The target is the lysine-arginine-ornithine-binding periplasmic protein from Buttiauxella.

Here is its sequence: MNKYVAGVCGLLALTVCQAVGAQTLRFGTDPTYPPYESKKPDGSLVGLDIAIGNEICKTAGVTCQWVESGFDGLIPGLNAKKFDAVISSMAPNAQRQKVIDFSQTLYEDDSRLISAKNAPLKPDSASLSGKNVGVLQGSVQAKYADAKWRSQGANVTEYPDQQSIYGDLANGRLDATFVVATSGQSAFLDQPIGKEYAFSGEPVKDPMLSANSAIGVRKGDEQTLKLINDALTKMTQDGTVARLEKEYLGKH

And here is the minibinder we start from: GSDDDDGDGDRDRYKRRLRELLRIVFNPRMSSYDKIRVLLDARDDLEVELADDDDDDRADFMLALIDRIRPLSYALQRADRAAENAIYARIDQ

This is the structural model for those sequences.
Amino acid sequence: MNKYVAGVCGLLALTVCQAVGAQTLRFGTDPTYPPYESKKPDGSLVGLDIAIGNEICKTAGVTCQWVESGFDGLIPGLNAKKFDAVISSMAPNAQRQKVIDFSQTLYEDDSRLISAKNAPLKPDSASLSGKNVGVLQGSVQAKYADAKWRSQGANVTEYPDQQSIYGDLANGRLDATFVVATSGQSAFLDQPIGKEYAFSGEPVKDPMLSANSAIGVRKGDEQTLKLINDALTKMTQDGTVARLEKEYLGKH
Amino acid sequence: GSDDDDGDGDRDRYKRRLRELLRIVFNPRMSSYDKIRVLLDARDDLEVELADDDDDDRADFMLALIDRIRPLSYALQRADRAAENAIYARIDQ
Repeated sequence: MNKYVAGVCGLLALTVCQAVGAQTLRFGTDPTYPPYESKKPDGSLVGLDIAIGNEICKTAGVTCQWVESGFDGLIPGLNAKKFDAVISSMAPNAQRQKVIDFSQTLYEDDSRLISAKNAPLKPDSASLSGKNVGVLQGSVQAKYADAKWRSQGANVTEYPDQQSIYGDLANGRLDATFVVATSGQSAFLDQPIGKEYAFSGEPVKDPMLSANSAIGVRKGDEQTLKLINDALTKMTQDGTVARLEKEYLGKH
Repeated sequence: GSDDDDGDGDRDRYKRRLRELLRIVFNPRMSSYDKIRVLLDARDDLEVELADDDDDDRADFMLALIDRIRPLSYALQRADRAAENAIYARIDQ
């Protein structure tokens, strides 16, 4: 936070010269979803979304602050003014757009099912009926699984965090999880705990599962939205977004 | 009340709404599925109400309600799954 703008100090400069006009942008995030947002052992935040948020603040000339929340608390926390924007692998959809506004798209990623290699399931109601499926509370995957699979006999459990889902999957308490593909790959399938598991079936395409990720702001907060979009436009034009995607996702 | 202004009235509304949610959770005549549906619907309704409310104190209490629904919903869902897993484990024997 830059609380001070250096002013011209006169010959009576025994007074403290203070910078005026510090502006802070507070981002809410759920840092339990590598490679997009996660927390290092020392408590610092890392991931593609964190890097994008920090670069937005740098480009816009404002101070970044980060506020941690569970995923299903992000939209309520934004609207309760606990922070000014949400960046947390959040997909715009019609329901969310009724209660918040979204920036231009940051990136796209698919929703995919993960199940055991030796007993692969399919991401459809026939295959998942009677099966235990874990999904993240407040996510589009949770709403999709509830509407399409729980209604047809799947045992869907909405967890407070994705890491707990991976634990229960590996312990046999769950048969499958439905998750953002890049995070499922990085956080589970690439780890020793996930080596007996794989993506099962094709990515699921549905209007409920927008592949886009964007930054949420309070509905009608045109100033914050413009600040974010102007920064994103500059970062896209100068190659910063592409560089960050390559760094955190391994893309070209 | 006038001592602790808007906070006391908003706190009482929060407590009443929380007690109503708890009555649903502990209603022995409802299935776990129906309890979960009621909780999730209540959360969706509160999210819309919160988005439409300009008062910071009411927003804080609505946020607190929403934050209470998460552990209640998860506990109901996990309890059902734990019992089901135990049954399936015995069937496999």

Every structure and every effect on binding we discuss comes from a computer prediction, with nothing measured.

## Variant 1: E47Q

If the binder undergoes E47Q, its complex with the target is predicted to form less readily. In the binder's second helix, E47 rests against the target's I75 and P76, whereas glutamine reaches only P76. The binder's L63 also loses target G77, and its R70 loses Q137. Removing this charge seems to disturb the fit well beyond the swap, so the starting design remains our baseline.

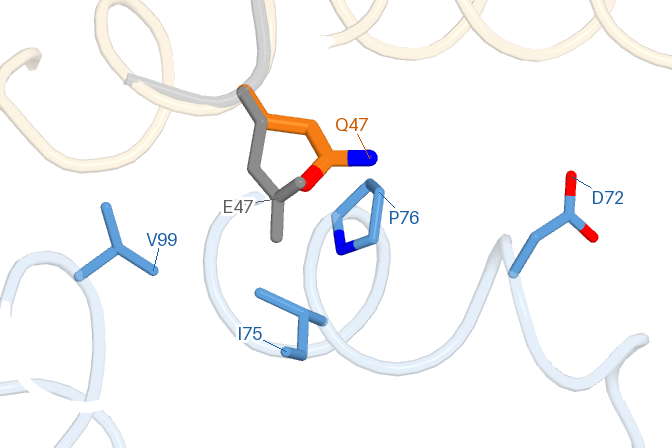
E47Q near target D72, I75, P76 and V99, with the old side chain gray, the new one orange and target residues blue. Throughout, dashed lines are the polar contacts of just the one model drawn; the text follows the consensus of the predictions, so the two can differ.

## Variant 2: R81H

R81H gives a better binder, by prediction. In the third helix, the arginine touches target N132 and hydrogen-bonds to the backbone of R173. Histidine keeps both interactions, adds a hydrogen bond to N132, and nestles against R173 and L174. Nearby, the binder's Q77 gains a hydrogen bond to target R150, and its R78 meets R173. A compact, mostly neutral ring plausibly sits more comfortably beside a target arginine. We carry H81 forward.

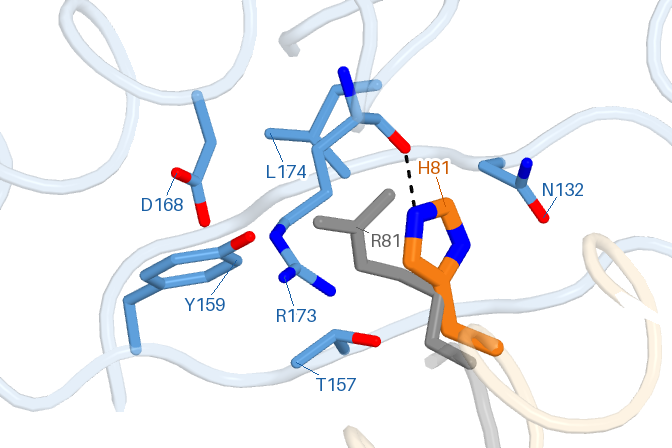
R81H among target N132, T157, Y159, D168, R173 and L174.

## Variant 3: L40Y

Carrying L40Y, the modelled complex appears less stable than the baseline. Either side chain lies against target E158 from helix 2. The binder's R70 picks up a contact with P160, and its S73 a hydrogen bond to Q137. But the salt bridge from binder D44 to target K143 goes, as do the hydrogen bonds from binder R70 to Q137 and binder Q77 to R150. The larger ring may nudge the helices out of position. Leucine stays.

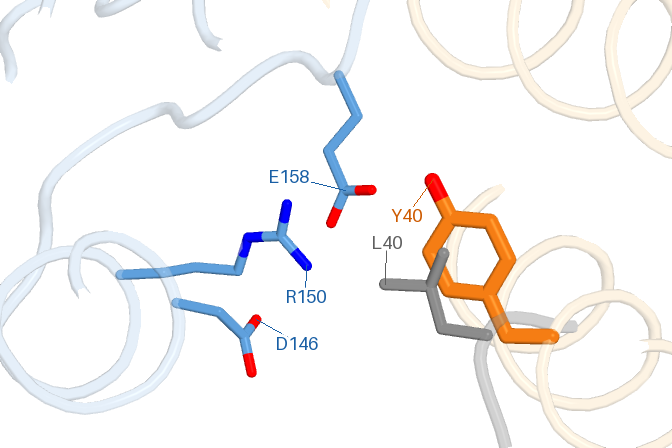
L40Y beside target D146, R150 and E158.

## Variant 4: R70G

Against the baseline, the R70G variant wins on predicted affinity. This arginine in helix 3 forms a salt bridge with target D72 and leans on Q137. Glycine gives up both, keeping only the backbone hydrogen bond to Q137. You might expect that to hurt, especially as glycine tends to weaken helices. Perhaps the long side chain is crowded here, though the contacts alone don't explain the gain. G70 joins H81 in the baseline.

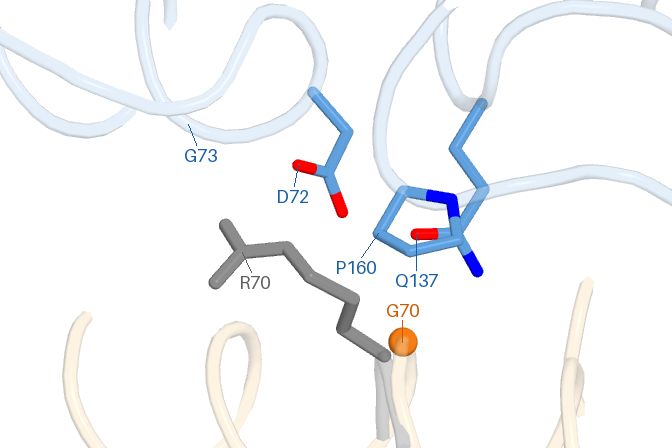
R70G with target D72, G73, Q137 and P160.

## Variant 5: E47Q on the G70 and H81 baseline

With E47Q, the binder is again predicted to hold the target less tightly. As before, glutamine keeps target P76 and lets go of I75. This time the other casualty is the hydrogen bond from binder Q77 to target R150. Seeing the same result in two backgrounds suggests a real preference in the model for glutamate, which we keep.

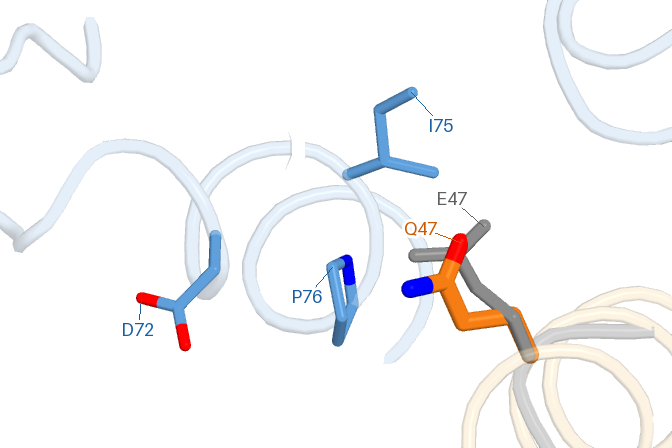
E47Q next to target D72, I75 and P76.

## Variant 6: R43M

If the binder undergoes R43M, we expect the complex to form far less readily. R43, in helix 2, lies close to the target's K143, so removing one of two positive charges looks attractive. Yet with methionine the model cannot place the binder reliably. That charge pairing doesn't explain the result; arginine may supply polar interactions that methionine cannot. The baseline keeps R43.

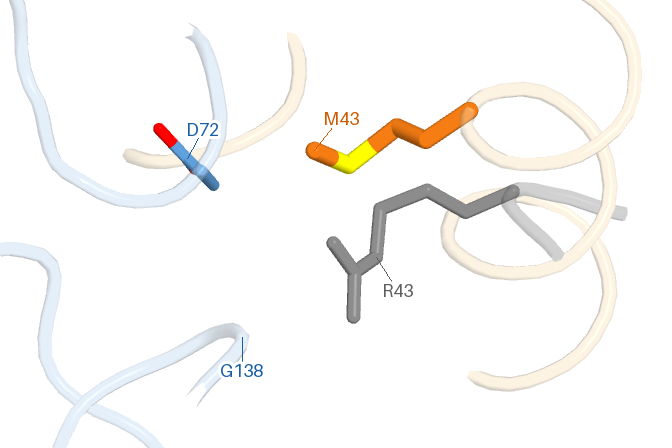
R43M in the neighborhood of target D72 and G138.

## Variant 7: E47D

E47D makes for a much worse binder in the prediction. Aspartate retains the negative charge but is one carbon shorter than the glutamate that reaches target I75 and P76, and no trustworthy arrangement of the complex emerges. Taken with the glutamine results, this suggests that both length and charge matter here. E47 stays.

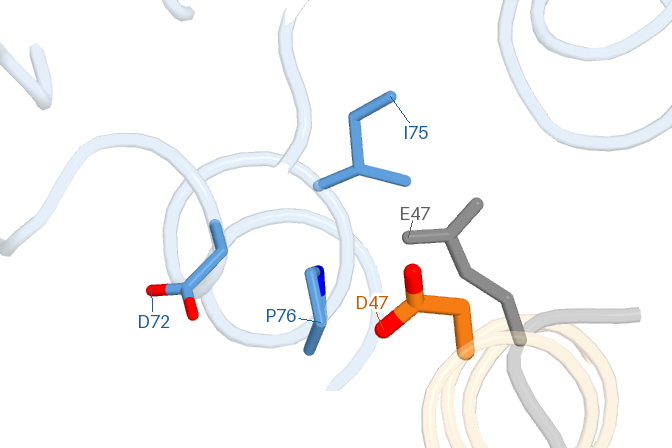
E47D alongside target D72, I75 and P76.

## Variant 8: E84K

Carrying E84K, the computed complex appears far less stable than the baseline. Late in helix 3, E84 hydrogen-bonds to target N155. Lysine reverses the charge and cannot accept a hydrogen bond, which may be why the binder's placement becomes uncertain. We keep the glutamate.

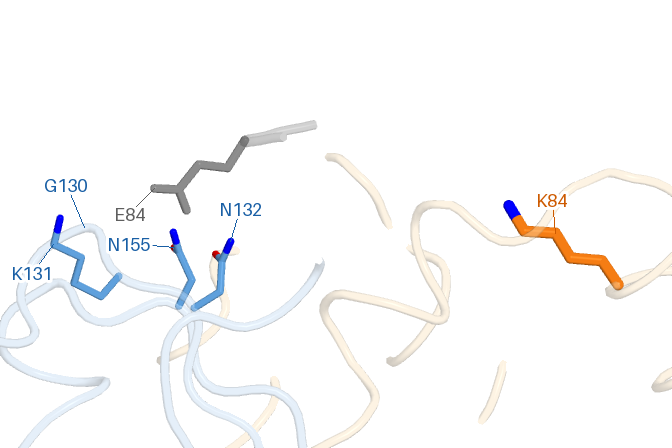
E84K overlaid on the earlier design's pose, with target G130, K131, N132 and N155.

## Variant 9: Q77F

Against the baseline, the Q77F variant loses heavily on predicted affinity. From helix 3, Q77 lies along target T157 and E158, hydrogen-bonding to the E158 backbone and to R150. Phenylalanine's side chain can make neither bond, and the model finds no convincing way to dock it. This stretch of target strand seems to need a polar partner, and Q77 remains.

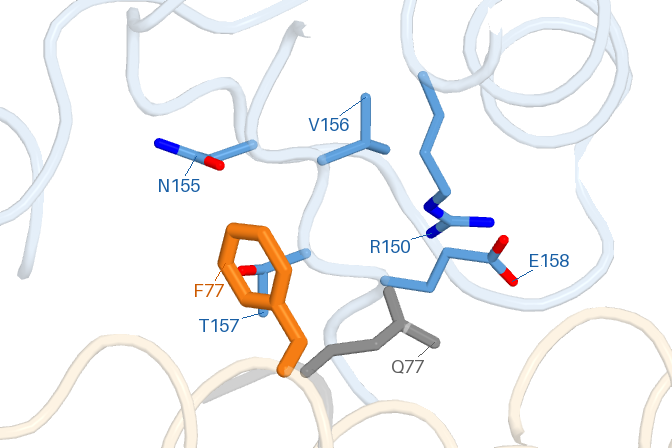
Q77F superimposed on the earlier design's pose, with target R150, N155, V156, T157 and E158.

## Variant 10: A59Q

With A59Q, the binder appears to grip the target more tightly in the model. The alanine, early in helix 3, simply touches target A80. Glutamine preserves that contact and adds hydrogen bonds to K81 and the backbone of N79. The likely benefit is a side chain long enough to reach polar groups where a target helix ends. Q59 enters the baseline, alongside G70 and H81.

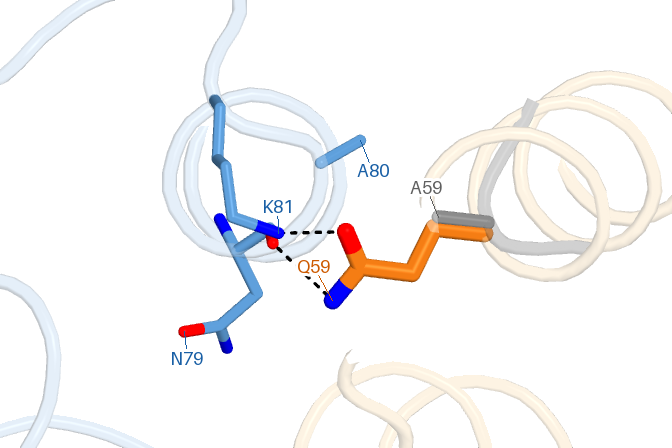
A59Q facing target N79, A80 and K81.

## Variant 11: D54K

If the binder undergoes D54K, the complex is expected to form about as readily. This loop position only grazes target K81, whichever residue it holds. The binder's H81 gains a contact with target T157, without evident benefit. Charge reversal is probably tolerated because the site is so peripheral. The baseline is unchanged.

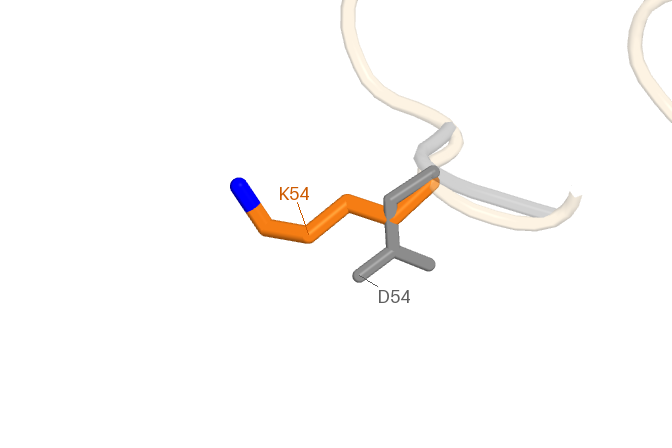
D54K, with no target residue near enough to draw.

## Variant 12: D60E

D60E brings essentially no change in predicted binding. Both acids form a salt bridge from helix 3 to target K82. A flexible lysine can presumably accommodate either length, so we stay with D60.

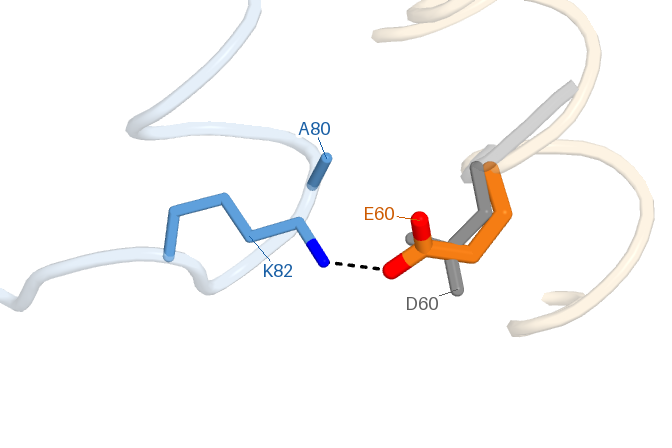
D60E by target A80 and K82.

## Variant 13: I66L

Carrying I66L, the modelled complex appears about as stable as the baseline. Both side chains cover target P76 from helix 3. Around them, contacts reshuffle: binder R43 trades a hydrogen bond to the target's D72 backbone for a salt bridge with E158, binder L40 leaves E158, and binder E47 moves from I75 to P76. Either hydrophobic shape seems adequate, and I66 stays.

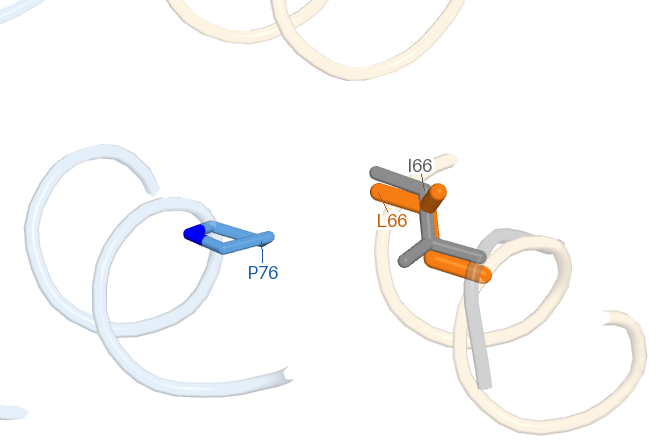
I66L against target P76.

## Variant 14: R78E

Against the baseline, the R78E variant loses on computed affinity. R78, in helix 3, forms a salt bridge with target D168 while lying against R173, despite their shared charge. Glutamate loses the R173 contact and puts a negative charge beside D168. The binder's Q77 also loses its bond to R150 and its packing with E158. Pairing with D168 seems to outweigh any repulsion from R173, so we keep R78.

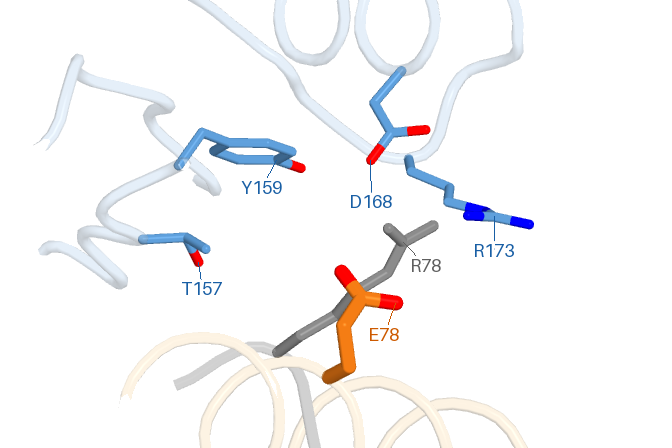
R78E amid target T157, Y159, D168 and R173.

## Variant 15: N85D

With N85D, the binder is predicted to bind about as tightly. The asparagine, far along helix 3, just brushes target N132 and R173, and aspartate has no consistent partner. Binder L63 also slips off target A80. Neither loss seems to matter much, and the baseline stands.

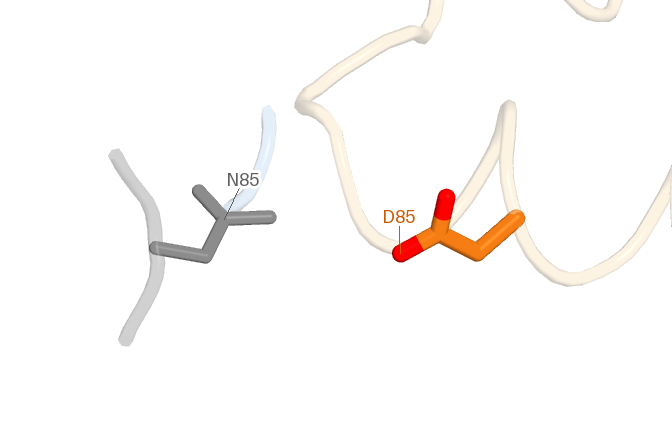
N85D with the old binder overlaid on the new pose, and no target residue within drawing range.

## Variant 16: I36P

If the binder undergoes I36P, the model expects the complex to form much less readily. I36 has only a glancing contact with target R150, and proline makes no lasting one. Binder E47 gains target P76, while binder Q77 loses its bond to R150. The likelier problem is the backbone: proline lacks the amide hydrogen that a helix needs, and may distort helix 2. I36 is retained.

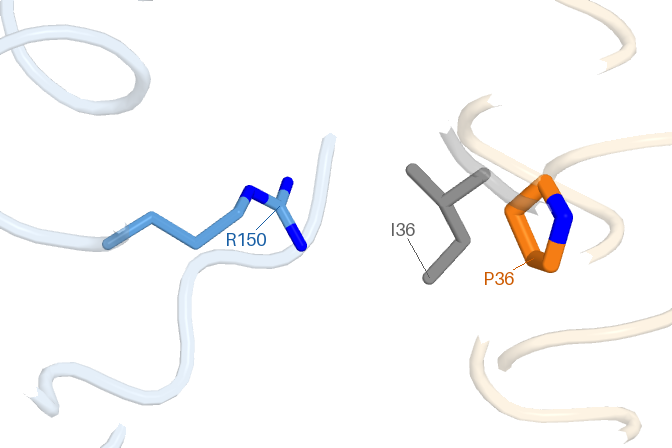
I36P near target R150.

## Variant 17: Q77L

Q77L yields a far worse predicted binder. Leucine touches target T157 and Y159, but glutamine's hydrogen bonds to R150 and the E158 backbone are gone, and the binder shifts. Its E47 gains target P76, while Y33 loses R150, R43 loses the D72 backbone and G70 loses Q137. As with phenylalanine, hydrophobic contact apparently cannot replace those hydrogen bonds. We keep Q77.

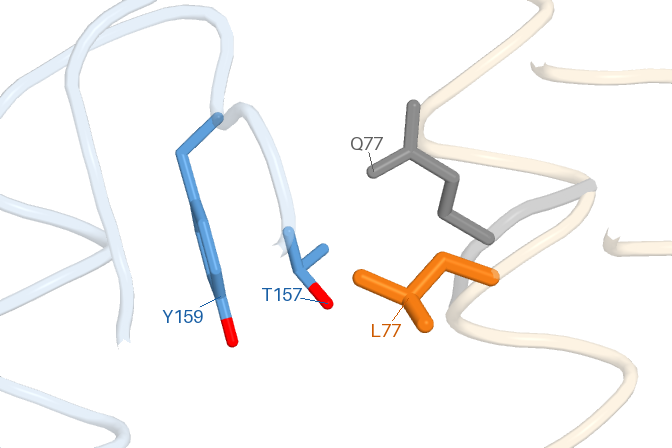
Q77L with target T157 and Y159, the old binder superimposed on the new pose.

## What this target wants

The best design carries R81H, R70G and A59Q. It is predicted to bind far better than the start, with a confidently modelled interface.

Here is its sequence: GSDDDDGDGDRDRYKRRLRELLRIVFNPRMSSYDKIRVLLDARDDLEVELADDDDDDRQDFMLALIDRIGPLSYALQRADHAAENAIYARIDQ

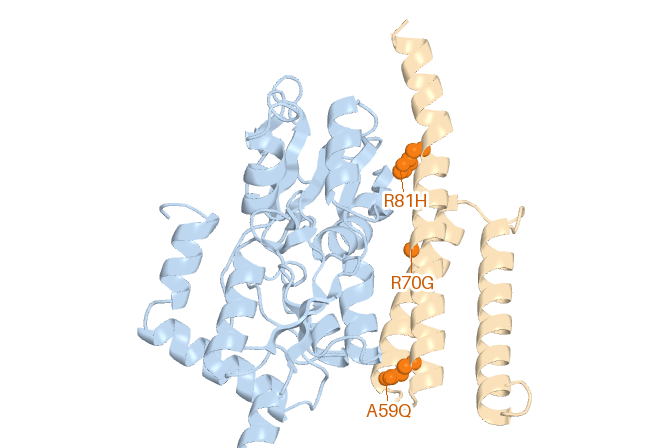
The whole final complex, with the target pale blue, the binder pale orange and the side chains that differ from the start as orange spheres.

The predictions favor two binder helices that combine a hydrophobic patch with well-placed polar groups. Binder L50, L63 and I66 cover target P76 and its surroundings, V48 and A51 meet V99, and Y74 lies across T157, Y159 and P160. Of these positions only 66 is tested, and leucine serves about as well.

Among the binder's polar positions, the predictions favor glutamine at 77, bonding to target R150 and the E158 backbone. They also favor glutamate at 47 against I75, arginine at 43 by the D72 backbone, arginine at 78 opposite D168, and glutamate at 84 for N155. Either acid at 60 pairs with target K82, and binder R37, D44 and D56 make untested salt bridges to D146, K143 and K81.

The predicted gains come from glutamine at 59, reaching target N79 and K81, glycine in place of arginine at 70, and histidine at 81, which in the final model hydrogen-bonds to target T157.

What the predictions disfavor in the binder is a hydrophobic residue at 77, methionine at 43, charge reversal at 78 or 84, a shorter or neutral stand-in for E47, tyrosine at 40, and proline at 36. At the fringe, positions 54 and 85 accept the charge changes tried with little predicted effect.